Researcher: The target is a GNAT family acetyltransferase from Bacteroidota: MKFRHQKQLTAAERSEIRLLWNREYPAKLNYASLADFDRYLDALPGQSHILMIDEVGRIRGWYFDFKRDGERWFAIIIDSALQEKGLGTQMLDLAKTNASELNGWVADHENDHKSNGEPYRSPLAFYLKNGFQQLPAIRLELDKLSAVKIRWRNE

The starting design is a 70-residue minibinder: MSAREQGRRLLSRLADEVFDYPGPPAFSYREYQELVAALAEIVRAVPPERHEEEGRAYLRRWLAEFRARQ

Backbone model:
Amino acid sequence: MKFRHQKQLTAAERSEIRLLWNREYPAKLNYASLADFDRYLDALPGQSHILMIDEVGRIRGWYFDFKRDGERWFAIIIDSALQEKGLGTQMLDLAKTNASELNGWVADHENDHKSNGEPYRSPLAFYLKNGFQQLPAIRLELDKLSAVKIRWRNE
Amino acid sequence: MSAREQGRRLLSRLADEVFDYPGPPAFSYREYQELVAALAEIVRAVPPERHEEEGRAYLRRWLAEFRARQ
Repeated sequence: MKFRHQKQLTAAERSEIRLLWNREYPAKLNYASLADFDRYLDALPGQSHILMIDEVGRIRGWYFDFKRDGERWFAIIIDSALQEKGLGTQMLDLAKTNASELNGWVADHENDHKSNGEPYRSPLAFYLKNGFQQLPAIRLELDKLSAVKIRWRNE
Repeated sequence: MSAREQGRRLLSRLADEVFDYPGPPAFSYREYQELVAALAEIVRAVPPERHEEEGRAYLRRWLAEFRARQ
């Protein structure tokens, strides 16, 4: 696996990442068109990306962050076929070298399903093992997303 | 049900229609709380049959102002 840092995504990369998003996230968060996904990305100020690329040049993981209200917010998507190989930890370690704080929304439940019908597994335990704190009083509750805030700080 | 909870539910119903992507990347937690509070005020101020119309109009104005400041 190669990890590539970049500030912008090409059209081809956005197209490939949209497909990864639609496979790995809950189906109700899917982007049916590239134009809708482009609008989502274009709304994120101060973007930074890390692409995880396999030996044949396919994107198998994606980390991104952006600045909002003076805070850096992030998310990670990794191909579920590559689970249990420490790749999420490697990607987080790379992200931490360029940040003093990372904030995220994570599902703390397994009530949502991916497009293939499998449950979307909560990543909360993974983040806690990687030095994140859960802020249980800080929740985002929308029809398409029920999530708790997590935060990591370089202290 | 409190006005704040009614405002939260109203935001939850309208977010997909008004924003390109509801959730963490679309607005901050401070902005989420701001939107919930504002919709709660609408719920207090207008009859139930007008909540979605007034809420939608508010959210569209908020988004336009937000984009103008970016």

How does it sit?

Modeller: Its first two helices and the loop between them form most of the interface. Helix 1 lies along the target's Glu141 to Lys144, the loop reaches target residues including Tyr31 and Leu145, and helix 2 meets the target's Trp105, Ile138 and Leu140, along with the charged Arg68 and Asp69. All structures and outcomes here come from computation rather than measurement.

Researcher: What does Arg30→Lys do in the binder's helix 2?

Modeller: It is predicted to be tolerated, with little change. Lysine keeps the positive charge but only grazes the target's Asp69, arginine's salt-bridge partner. New packing appears elsewhere in the loop. The starting design remains the running best.

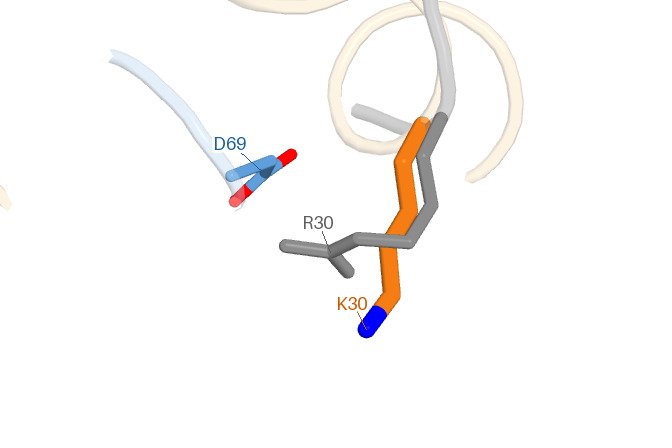
Arg30→Lys beside target Asp69, with the old side chain gray, the new one orange and target residues blue. Only one of the repeated predictions is pictured each time, with dashes for its possible hydrogen bonds; the text counts only contacts that most of the models share.

Researcher: And Ser12→Ala, in helix 1?

Modeller: This is predicted to be strongly advantageous and becomes the running best. Alanine gives up serine's hydroxyl bonding to the target's Asp143, but has a backbone hydrogen bond there and still packs against Leu142. These contacts don't explain so large a gain.

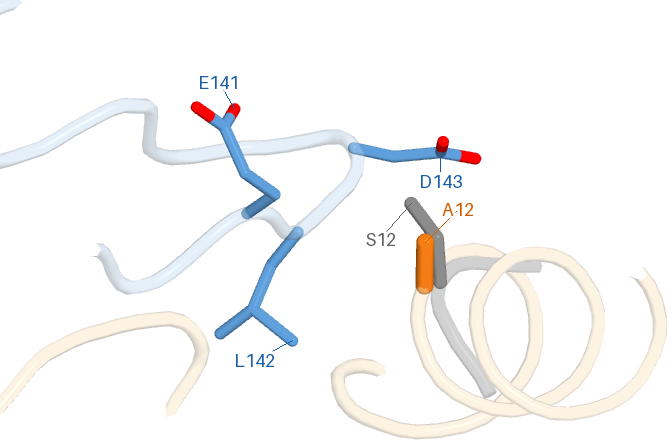
Ser12→Ala with target Glu141, Leu142 and Asp143.

Researcher: What about Arg13→Glu, next door?

Modeller: It is predicted to be damaging. Either side chain only brushes the target's Asp143, though placing a negative charge near that acid may be unfavorable.

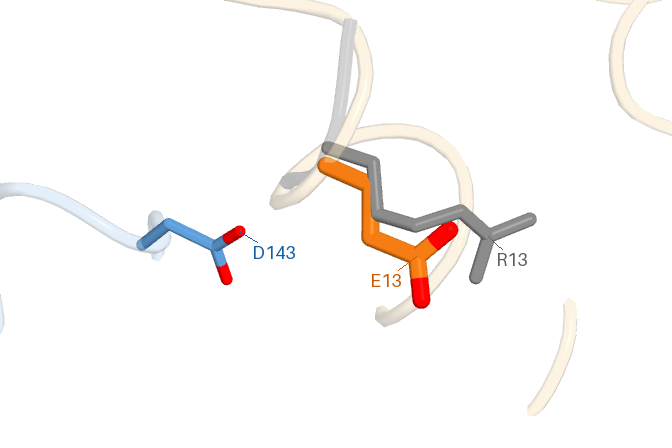
Arg13→Glu beside target Asp143.

Researcher: How does Tyr21→Val fare in the loop?

Modeller: Valine is predicted to be damaging. The tyrosine rests against the target's Tyr31, which valine hardly reaches, so lost aromatic packing is a likely cause.

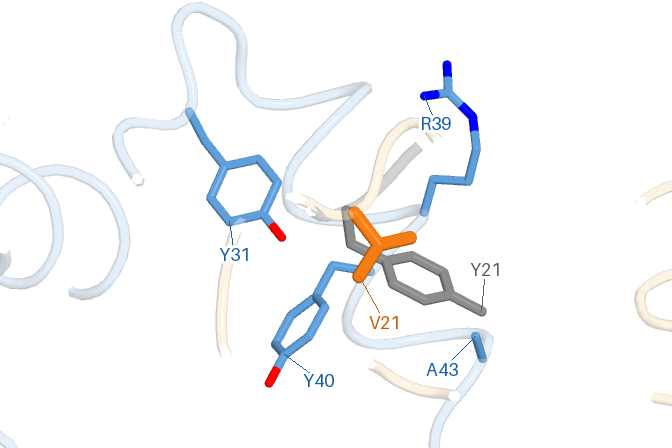
Tyr21→Val with target Tyr31, Arg39 and Tyr40.

Researcher: And Tyr29→Ile, in helix 2?

Modeller: That is predicted to be severely damaging. Tyrosine packs against the target's Trp105 and Ile138, a surface that may need a broad ring. The variant cannot be placed reliably, so its contacts are unknown.

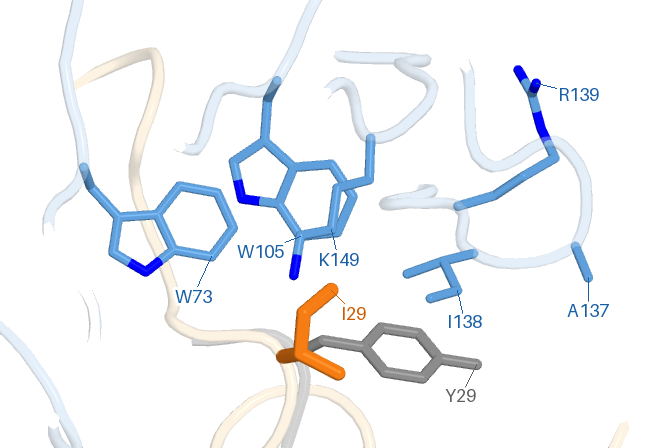
Tyr29→Ile with target Trp73, Trp105 and Ile138.

Researcher: Back in the loop, what does Tyr21→Arg do?

Modeller: It is predicted to be very damaging. Packing against the target's Tyr31 disappears, and arginine finds no lasting partner. A flexible, charged chain seems a poor substitute for the ring.

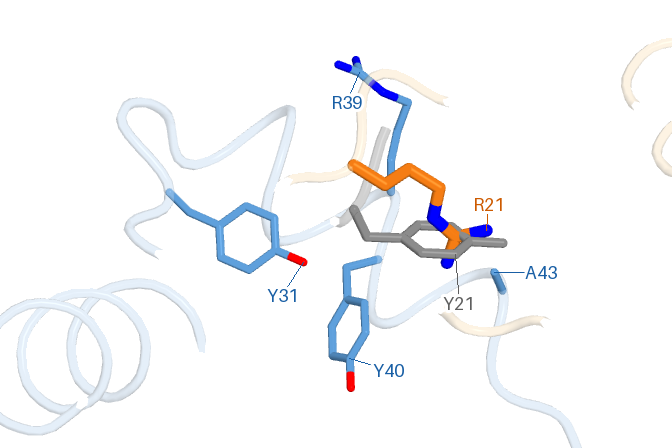
Tyr21→Arg with target Tyr31, Arg39 and Tyr40.

Researcher: What of Pro22→Val + Glu31→Asp, in the loop and helix 2?

Modeller: Together they are predicted to be highly damaging. In the running best, Pro22 nestles against the target's Leu29, Tyr31 and Lys144, while binder Glu31 forms a salt bridge with target Arg68. Neither replacement holds a contact, and this trial cannot divide the blame.

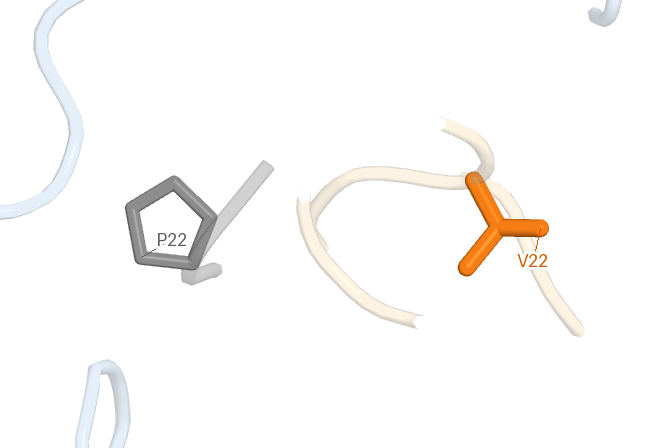
Pro22→Val, with the old binder laid onto the new pose and no target residue near enough to draw.

Researcher: And Tyr21→Gly?

Modeller: Glycine is predicted to be damaging. Ring packing on the target's Tyr31 gives way to a backbone hydrogen bond with its Lys144. The binder shifts, gaining some loop contacts, but its Glu31 and Phe66 let go of target Arg68.

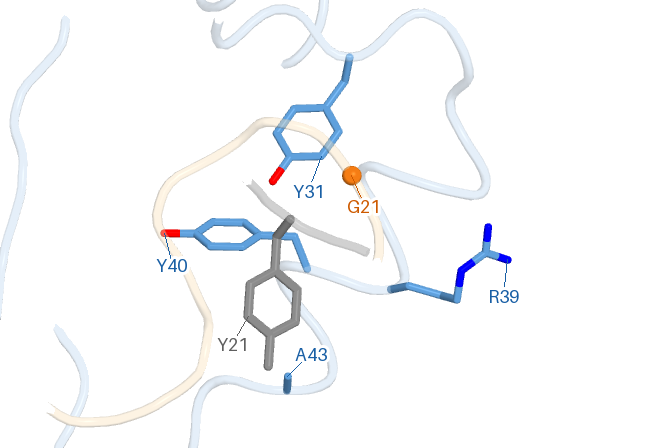
Tyr21→Gly with target Tyr31, Arg39 and Tyr40.

Researcher: How about Pro22→Ile alone?

Modeller: It is predicted to be severely damaging. Proline's packing is reduced to glancing contact with the target's Tyr31 and Tyr40. Since isoleucine is also nonpolar, proline's shape or backbone constraint probably matters.

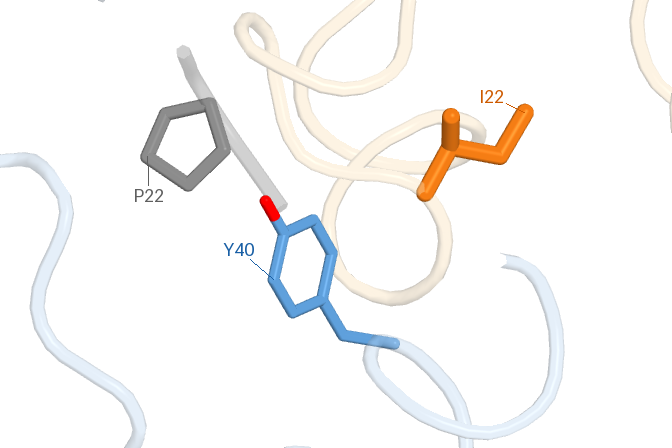
Pro22→Ile near target Tyr40, with the old binder laid onto the new pose.

Researcher: What happens with Ser28→Ile, at the loop's end?

Modeller: This is predicted to be very damaging. Serine sits against the target's Asp69, whereas the variant has no dependable pose. A bulkier, nonpolar group may fit badly beside that charge.

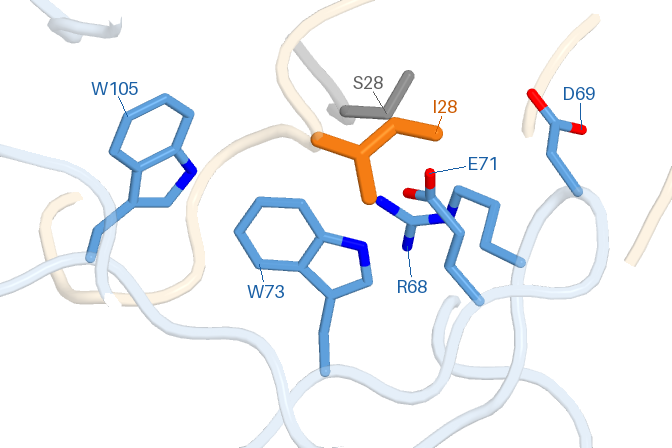
Ser28→Ile with target Arg68, Asp69 and Glu71.

Researcher: And Ala15→Lys + Glu31→Ile, in helices 1 and 2?

Modeller: The pair is predicted to be strongly damaging. Beforehand, alanine lightly touches the target's Leu142 and glutamate pairs with its Arg68. Afterwards the binder's placement is uncertain. Crowding by lysine, loss of the salt bridge or both could be responsible.

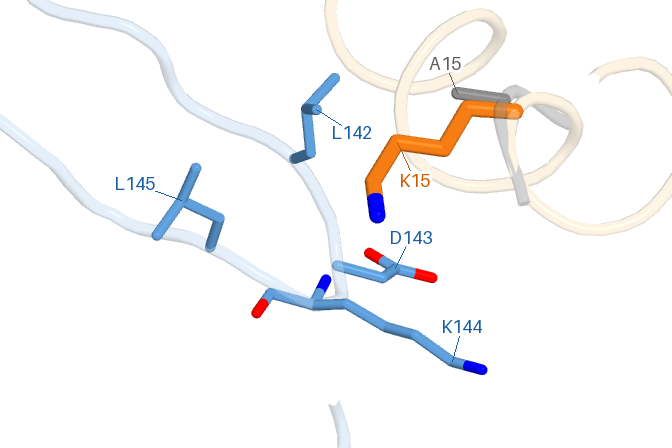
Ala15→Lys near target Leu142 to Leu145, with the variant laid onto the earlier pose.

Researcher: What does Asp16→Glu do in helix 1?

Modeller: It is predicted to be damaging. Both acids pack against the target's Lys144 and form a salt bridge with it, so the contacts leave the cost of the longer chain unexplained.

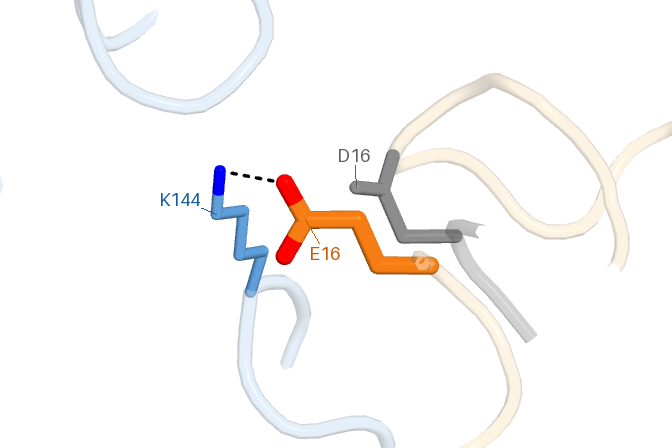
Asp16→Glu beside target Lys144.

Researcher: And Ala26→Pro, in the loop?

Modeller: Proline is predicted to be highly advantageous and joins Ala12 in the running best. It loses alanine's backbone hydrogen bond to target Arg68 and has no stable contact itself. The pose shifts: binder Asp16 and Tyr21 gain hydrogen bonds to target Lys144, and Tyr21 replaces Pro22 in packing there, while binder Asp16 and Asp20 lose their salt bridges. Proline may act by stiffening the loop in a favorable shape.

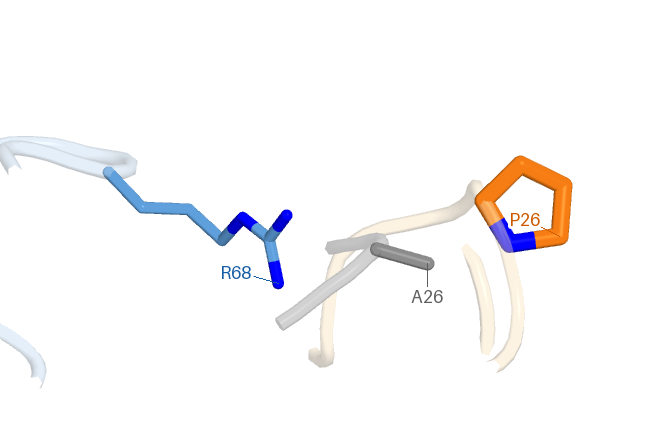
Ala26→Pro beside target Arg68.

Researcher: How does Tyr21→Trp + Ser28→Tyr fare in that loop?

Modeller: The combination is predicted to be severely damaging. Tryptophan keeps the backbone bond to target Lys144 but loses the packing. Tyrosine at 28 still touches target Arg68 but lacks serine's hydrogen bond to Asp69. Either enlargement could be at fault.

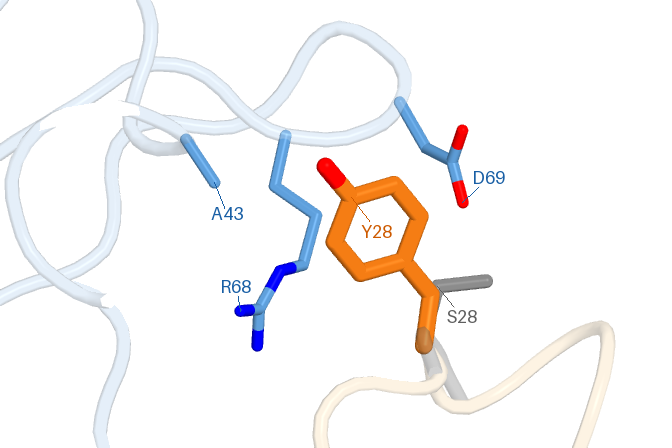
Ser28→Tyr with target Ala43, Arg68 and Asp69.

Researcher: What about Ala12→Leu + Pro25→Leu, in helix 1 and the loop?

Modeller: They are predicted to be very damaging. Both original residues lie against the target's Leu142, with proline also reaching Leu145, and no reliable pose emerges once they change. Crowding or a looser loop is plausible.

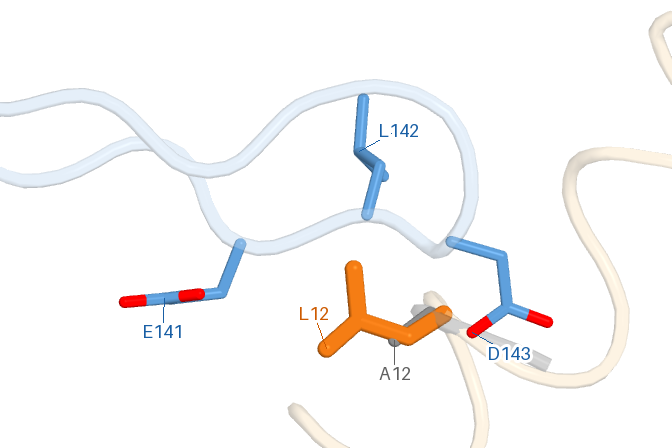
Ala12→Leu near target Glu141 to Asp143, with the variant laid onto the earlier pose.

Researcher: And the reversal, Ala12→Ser?

Modeller: It is predicted to be tolerated, about level with the running best, which keeps alanine. Serine regains its hydrogen bonds to target Asp143, while binder Asp16 loses its bond to the backbone of target Lys144. Alanine's earlier advantage apparently depends on the rest of the design.

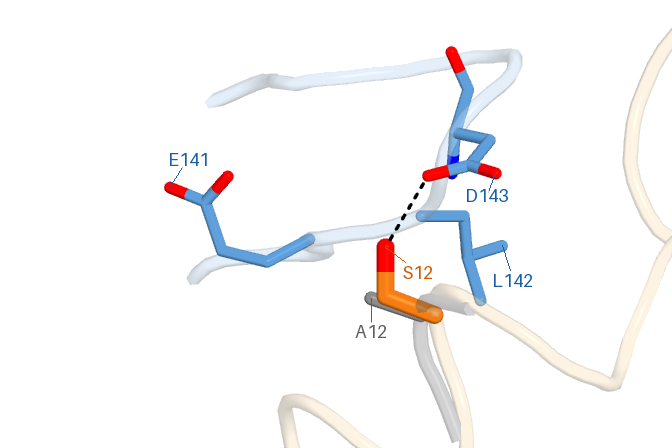
Ala12→Ser with target Glu141, Leu142 and Asp143.

Researcher: What does Tyr32→Ile do in helix 2?

Modeller: That substitution is predicted to be highly damaging. Tyrosine packs against the target's Leu140 and Leu142 and hydrogen-bonds to the backbone of its Glu141. Isoleucine has neither ring nor hydroxyl, which may be why the variant finds no convincing placement.

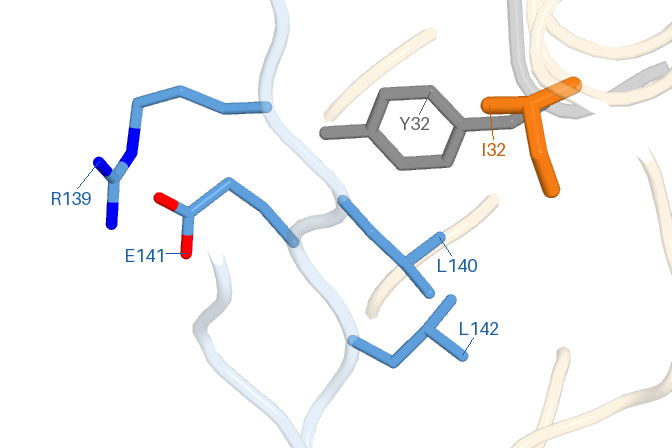
Tyr32→Ile with target Arg139 to Leu142.

Researcher: And Pro24→Phe + Gly55→Ala, in the loop and helix 3?

Modeller: This pair is predicted to be advantageous, and both enter the running best. Position 24 trades packing on the target's Trp21, Tyr31 and Tyr40 for packing on its Leu145 and a backbone hydrogen bond to Tyr31. Binder Gly23 gains a backbone bond with target Asn30. Position 55 has no persistent target contact either way, but alanine could steady the helix, so neither substitution gets sole credit.

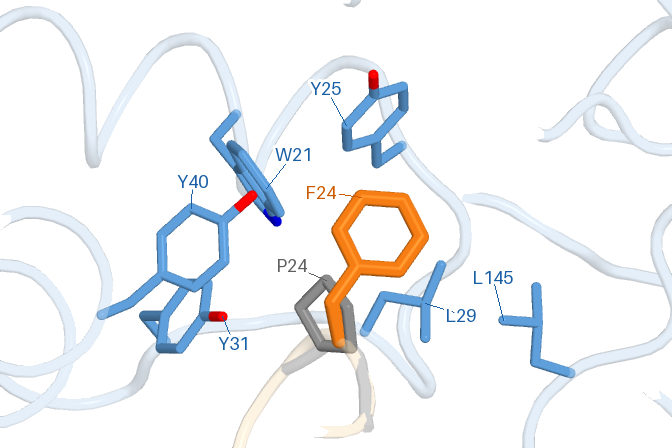
Pro24→Phe with target Trp21, Tyr31, Tyr40 and Leu145.

Researcher: How about Ala12→Leu + Tyr32→Arg, in helices 1 and 2?

Modeller: It is predicted to be strongly damaging. Alanine and tyrosine both pack against the target's Leu142 and bond to the nearby backbone, while the variant's pose is unresolved. Added bulk at 12 or a charge replacing the ring at 32 might disrupt that fit.

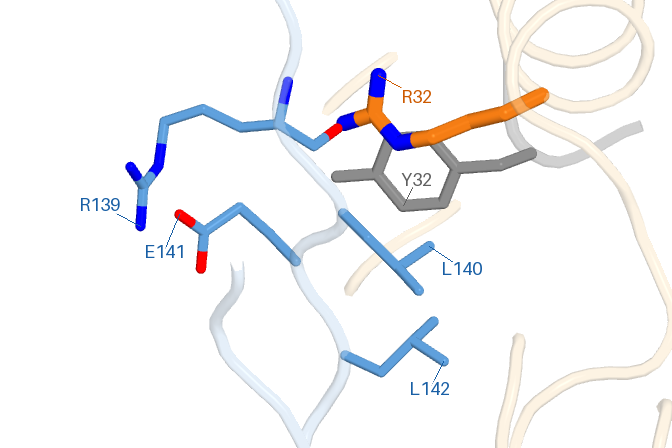
Tyr32→Arg with target Arg139 to Leu142.

Researcher: Which design is best overall?

Modeller: The one carrying Ser12→Ala + Pro24→Phe + Ala26→Pro + Gly55→Ala, which has a confidently modelled interface and is predicted to be far better than the start: MSAREQGRRLLARLADEVFDYPGFPPFSYREYQELVAALAEIVRAVPPERHEEEARAYLRRWLAEFRARQ

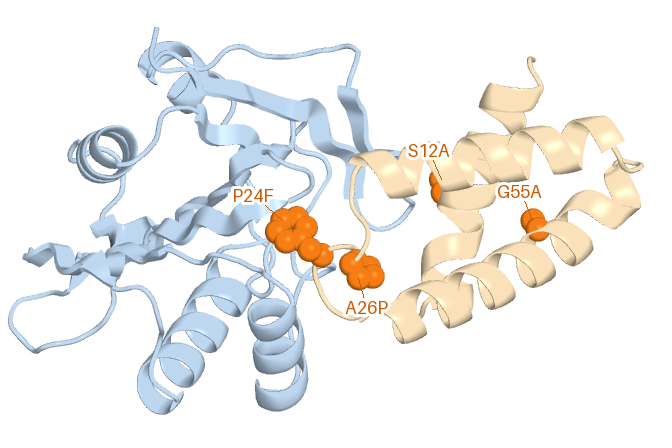
The final complex, with the target pale blue, the binder pale orange and side chains that differ from the start as orange spheres.

Researcher: So what does this target want from a binder?

Modeller: The predictions favor tyrosines at binder positions 29 and 32, the first against the target's Trp105 and Ile138, the second against its Leu140 and Leu142. In helix 1, they favor a small residue at 12, alanine or in some settings serine, and aspartate over glutamate at 16, beside target Lys144.

In the binder's loop, they favor Tyr21 and Pro22 for packing, Pro26 probably for shape, and a small, polar Ser28 facing target Asp69. Phe24 and Ala55 are supported only as a pair. Binder position 30 accepts either arginine or lysine.

They argue against replacing those tyrosines, exchanging Pro22 for a branched side chain, enlarging position 28 or putting an acid at 13. Leucine at 12 also looks risky, though it appears only alongside other substitutions.